# An antibody Fv against SH3 domain-binding glutamic acid-rich-like protein

A surface that mixes small hydroxyl groups, flexible charged side chains and nonpolar patches poses a chemical problem: a binder must cover the oily parts while compensating the polar ones for the water it displaces. This site, formed by helices and loops of the SH3 domain-binding glutamic acid-rich-like protein of Neobatrachia, presented such a mixture. Every structure and binding effect described here came from computation, not experiment.

Target sequence: MVTRVYTASSSCSTTIKKQQQELMQYLESHNIDCEIVDITMSEEQKQWMYKNIPKDKWPKQGRPLPPQIFNDETYCGDYNAFFEAKESNTVSSFLRIKAK

Starting Fv: VH: EVQLVQSGAEVKKPGSSVKVSCKASGGTFSNSMISWVRQAPGQGLEWMGAIFLFFDAENYAQKFQGRVTITADESTSTAYMELSSLRSEDTAVYYCARVVLGDDNVEYWGQGTLVTVSS VL: NFMLTQPHSVSESPGKTVTISCTRSSGGIGFQPVQWYQQRPGSAPTTVIYEDNKRPSGVPDRFSGSIDSSSNSASLTISGLKTEDEADYYCQSDDFPTVAPVFGGGTKLTVL

Numbering is sequential along each chain and follows no antibody scheme. Binder residues are labelled heavy or light. Each step mutated the incumbent, the best design up to that point, and was judged against it.

## The heavy and light loops around target S11 to K18

Step 1 made heavy F52R in CDR-H2, where the phenylalanine grazed target S11, S13, I16 and L65. Predicted affinity decreased sharply, and the variant could not be placed reliably on the target. A long, charged side chain was probably hard to accommodate beside the nonpolar I16 and L65.

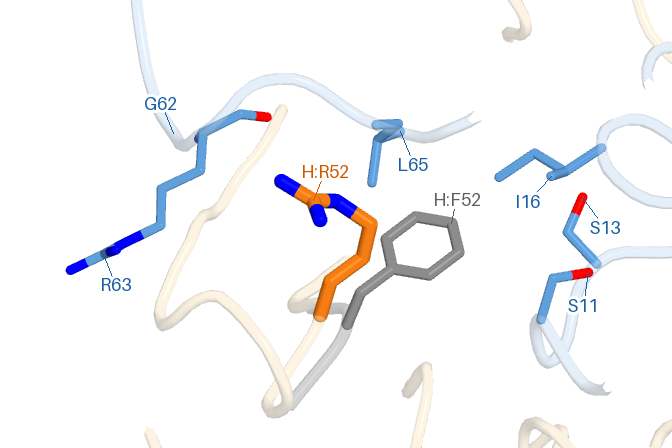
Heavy F52R overlaid on the earlier pose, with the old side chain gray, the new one orange, and target S11, S13, I16, G62, R63 and L65 blue. In every panel, a dashed line is a polar contact in that particular model; only those that persist from model to model count as bonds in the text.

Step 2 paired heavy N31S in CDR-H1 with light D52G in CDR-L2. The asparagine had marginal contact with target C12, as did the aspartate with target K18. The pair made a far poorer predicted binder, with no dependable model of the complex. Such faint contacts did not explain the loss, and neither mutation could be blamed individually.

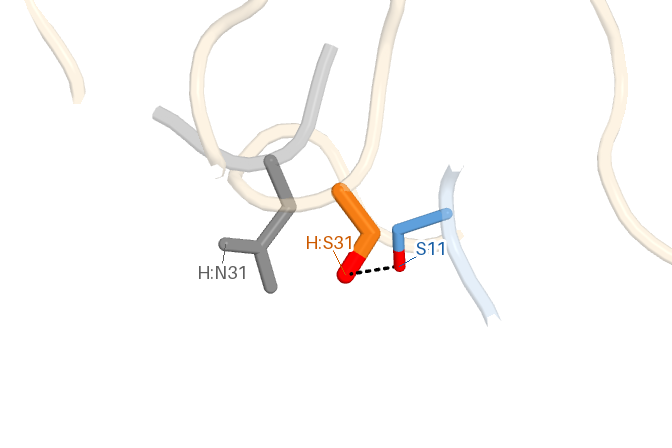
Heavy N31S, shown with target S11.

In step 3, light D94T replaced a CDR-L3 aspartate that lay against target T15 and hydrogen-bonded to it. A large decrease in predicted affinity followed, and the binding geometry became uncertain. Threonine can also form hydrogen bonds, so the contact may have depended on the reach or charge of the carboxylate.

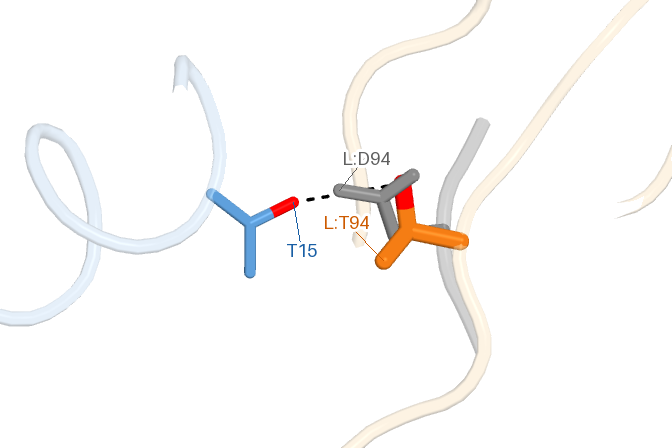
Light D94T beside target T15.

## The tip of CDR-H2

Step 4 introduced heavy F55P. The phenylalanine sat among target A8, S11, I39, L65 and P66 and made a backbone hydrogen bond with target Y50. This variant was a much poorer predicted binder and had no credible bound arrangement. Proline likely left the largely nonpolar pocket underfilled, and may also have distorted the loop.

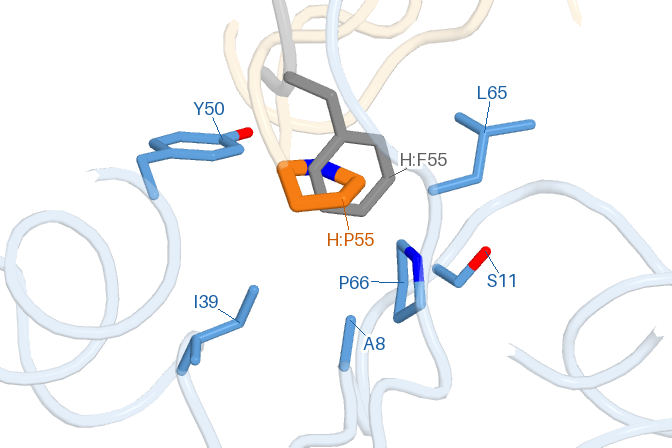
Heavy F55P among target A8, S11, I39, Y50, L65 and P66.

Step 5, heavy F54L, changed the neighboring phenylalanine, which rested on target T40 and K46 and made a backbone hydrogen bond to K46. Predicted affinity increased, and the variant became the incumbent. Leucine kept the T40 contact and the hydrogen bond but no longer leaned on K46, while heavy F55 lost its contact with target S11. These losses did not explain the gain, though a smaller residue may have let the loop sit more comfortably.

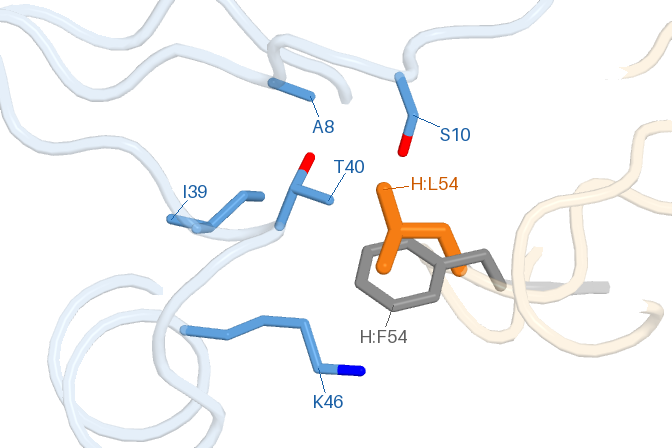
Heavy F54L with target A8, S10, I39, T40 and K46.

Heavy F55I was step 6. The ring at this point contacted target A8, I39, L65 and P66, and the backbone bond to target Y50 remained. Predicted affinity decreased steeply, leaving no trustworthy pose. Since isoleucine is also nonpolar, this result and the proline result suggested that the pocket needed the size and flat shape of the ring.

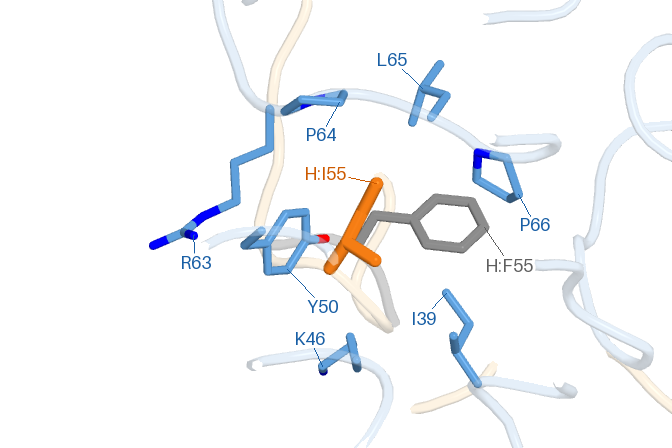
Heavy F55I overlaid on the earlier pose, near target I39, Y50, L65 and P66.

## The edges of the target's serine-rich loop

Step 7 tested heavy L101Q in CDR-H3, where leucine lay against target S10. Predicted affinity was essentially unchanged, so the incumbent stayed. Glutamine made the same contact, which implied that this position did not require a hydrophobic side chain.

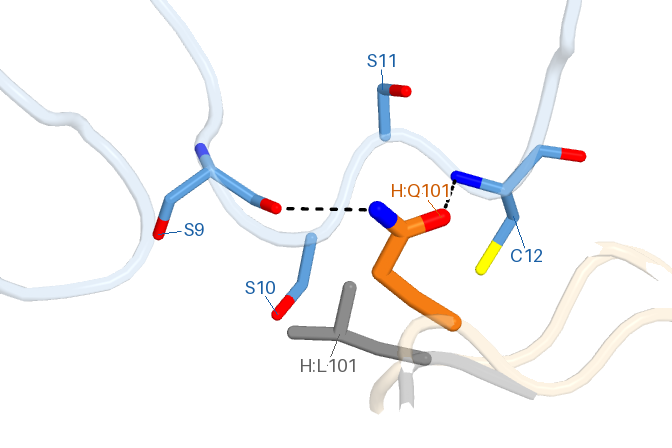
Heavy L101Q beside target S9, S10, S11 and C12.

In step 8, heavy F52L replaced a ring that only skimmed target S13 and I16. The variant was neither a better nor a poorer predicted binder and was not retained. Leucine made slight contact with target I16 and L65. Set beside the arginine result, this suggested that nonpolar character mattered more here than aromaticity.

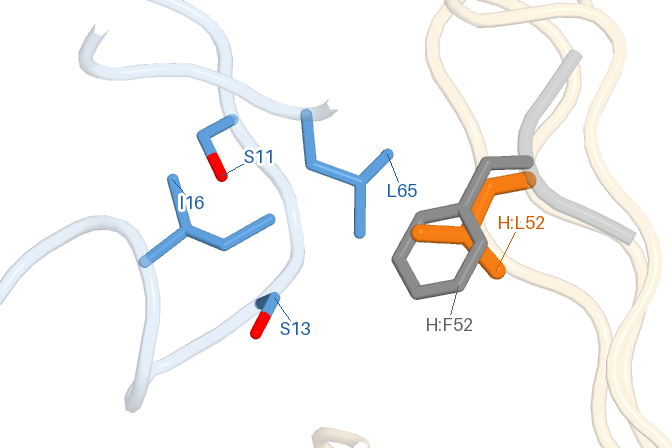
Heavy F52L with target S11, S13, I16 and L65.

Step 9 made heavy S32K in CDR-H1, at a serine just within reach of target C12. The result was a far poorer predicted binder whose placement could not be established. Losing so small a contact hardly accounted for this; more plausibly, there was no room for lysine's length or charge.

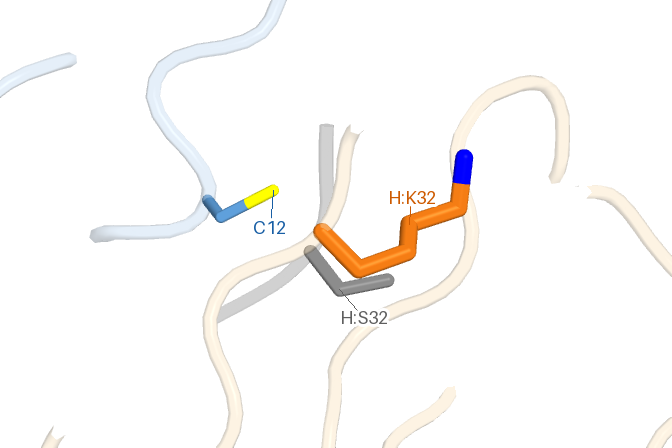
Heavy S32K overlaid on the earlier pose, next to target C12.

Step 10 combined heavy L101S with light Q32T in CDR-L1. The leucine contacted target S10, and the glutamine hydrogen-bonded to target T15. Together the mutations increased predicted affinity, and both were carried forward. In a shifted pose, heavy S101 still met S10, light T32 rested against T15 without the hydrogen bond, and light E51 lost its packing against target K17. Shorter side chains may have allowed a better fit, but neither mutation was tested alone.

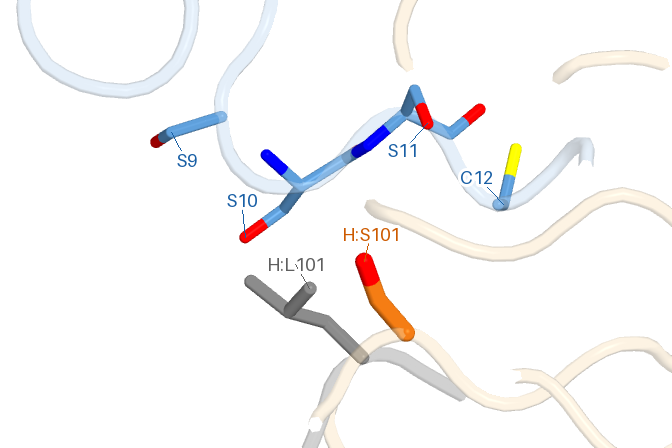
Heavy L101S alongside target S9, S10, S11 and C12.

## CDR-H2 and CDR-L3

Step 11 was heavy L54T, at a leucine whose contact was by then a backbone hydrogen bond to target K46. Predicted affinity increased greatly, making this variant the incumbent. The pose shifted, and threonine settled against target S10 and hydrogen-bonded to its backbone. Heavy F52 also closed onto target I16, and heavy D56 gained backbone hydrogen bonds with target Y50 and R63. A small residue with a hydroxyl probably suited the serine-rich loop better than leucine or phenylalanine had, and helped the rest of CDR-H2 to seat.

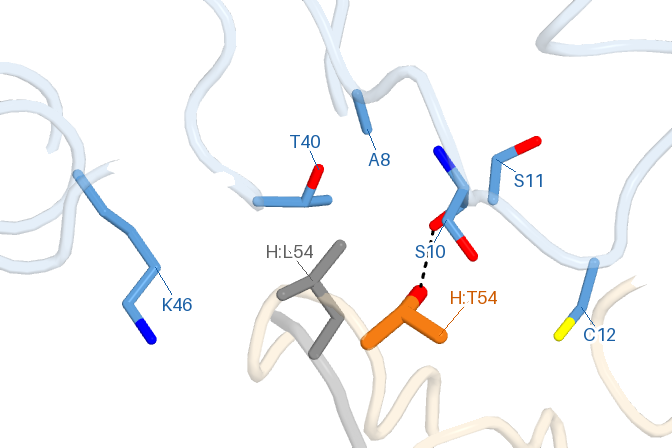
Heavy L54T with target A8, S10, S11, C12, T40 and K46.

Step 12 joined heavy T54L to light T98V in CDR-L3. The heavy threonine held the contact and hydrogen bond with target S10, while the light one only brushed target L65. Predicted affinity decreased by a wide margin. The Fv took a different pose, with heavy L54 against target M24 and E28 and light V98 faintly touching target K46. Given step 11, restoring leucine could have been enough to cause the decrease, so the effect of light T98V remained unknown.

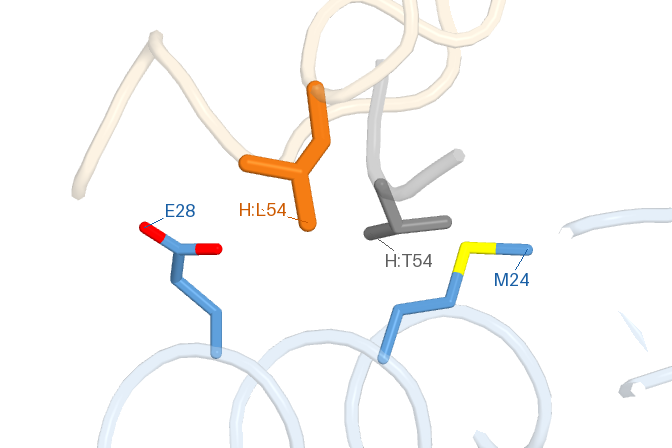
Heavy T54L with target M24 and E28, the old binder overlaid on the new pose.

Light V99A, in step 13, shortened a CDR-L3 valine that nestled against target T15, I16 and L65. Predicted affinity held about level, and the incumbent kept its valine. Alanine made only glancing contact with target T15, I16 and Q19. The valine's packing therefore seemed to contribute less than its appearance in the model implied.

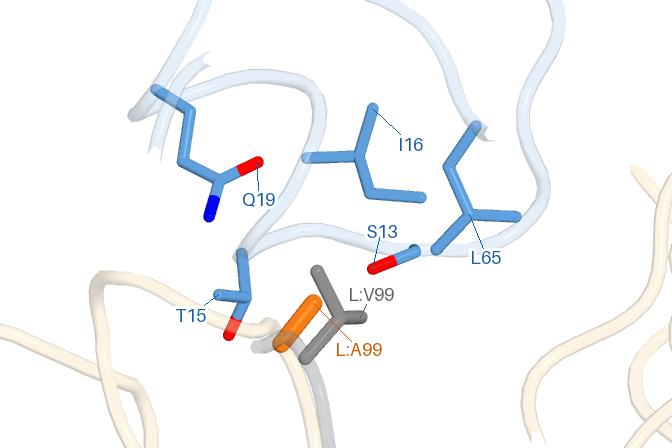
Light V99A among target S13, T15, I16, Q19 and L65.

## The heavy chain at target R63 and T14

Step 14 introduced heavy A57E in CDR-H2, where alanine sat against target R63. The variant was a much poorer predicted binder. Glutamate contacted target G62 and R63 and hydrogen-bonded to the R63 backbone, but formed no salt bridge. As the pose shifted, heavy S101 gained contact with target S10, and heavy D103 and light G30 gained backbone hydrogen bonds to target K17 and K18, respectively. However, packing was lost between heavy M33 and target C12, heavy F52 and target I16, and heavy T54 and target S10. Accommodating the larger, charged residue apparently cost more than the new contacts returned.

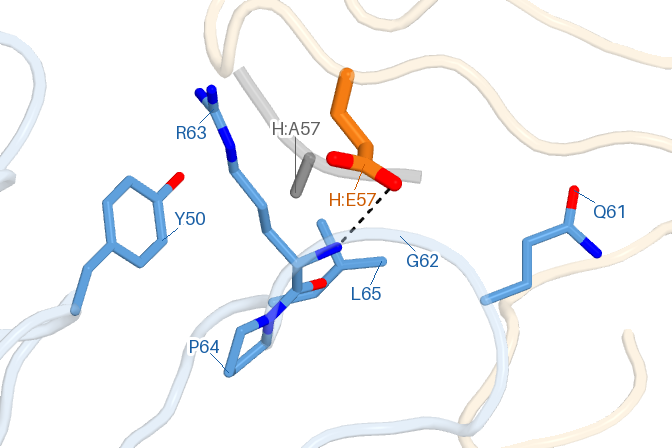
Heavy A57E with target Y50 and the loop from Q61 to L65.

Step 15 made heavy N105H in CDR-H3, replacing an asparagine that hydrogen-bonded to target T14. Predicted affinity decreased, and the incumbent stood. Histidine scarcely reached T14. Light G30 and P33 gained contacts with target K18, as did light E51 with T14. Meanwhile heavy D56 lost its backbone bond to target Y50, heavy A57 its packing on target R63, and heavy E58 its bond to the R63 backbone. The bulkier ring probably could not reproduce the amide's geometry, with effects that spread to CDR-H2.

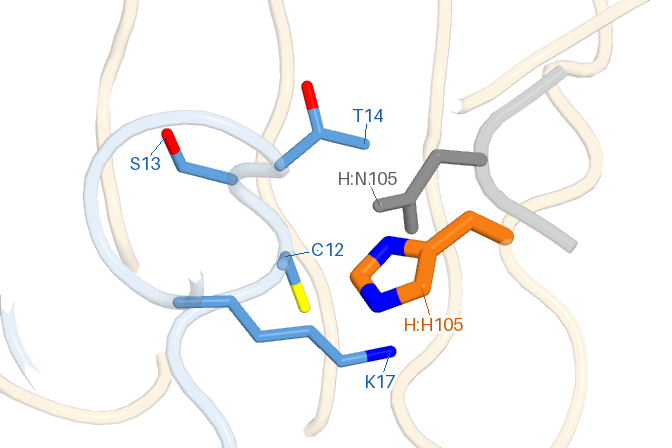
Heavy N105H near target C12, S13, T14 and K17.

## The whole interface

The best design overall came from step 11. It differed from the start by heavy F54T, heavy L101S and light Q32T, and was a far better predicted binder with a confidently modelled interface.

Final Fv: VH: EVQLVQSGAEVKKPGSSVKVSCKASGGTFSNSMISWVRQAPGQGLEWMGAIFLTFDAENYAQKFQGRVTITADESTSTAYMELSSLRSEDTAVYYCARVVSGDDNVEYWGQGTLVTVSS VL: NFMLTQPHSVSESPGKTVTISCTRSSGGIGFTPVQWYQQRPGSAPTTVIYEDNKRPSGVPDRFSGSIDSSSNSASLTISGLKTEDEADYYCQSDDFPTVAPVFGGGTKLTVL

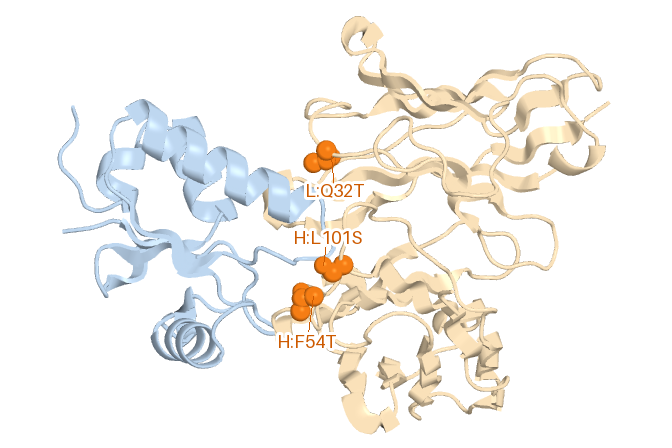
The final complex, with the target pale blue, the binder pale orange and the side chains that differ from the start as orange spheres.

The predictions favored an interface built on CDR-H2. They preferred phenylalanine at heavy 55, in the pocket lined by target A8, I16, I39, L65 and P66, and a small, hydrogen-bonding threonine at heavy 54, facing target S10. Heavy 52 did equally well with nonpolar phenylalanine or leucine, and heavy 57 did better as a compact alanine against target R63.

On the target helix, the predictions favored keeping specific polar partners: asparagine at heavy 105 for T14 and aspartate at light 94 for T15. Serine at heavy 101 and threonine at light 32 were supported only as a pair. Heavy 101 also tolerated glutamine, and light 99 tolerated alanine.

The predictions argued against long, charged side chains at heavy 32, 52 and 57, bulky nonpolar ones at heavy 54, loss of the aromatic ring at heavy 55, and the combination of heavy N31S with light D52G. Faint contact did not guarantee that a position was free to change, and new hydrogen bonds did not raise predicted affinity when CDR-H2 lost part of its fit in exchange.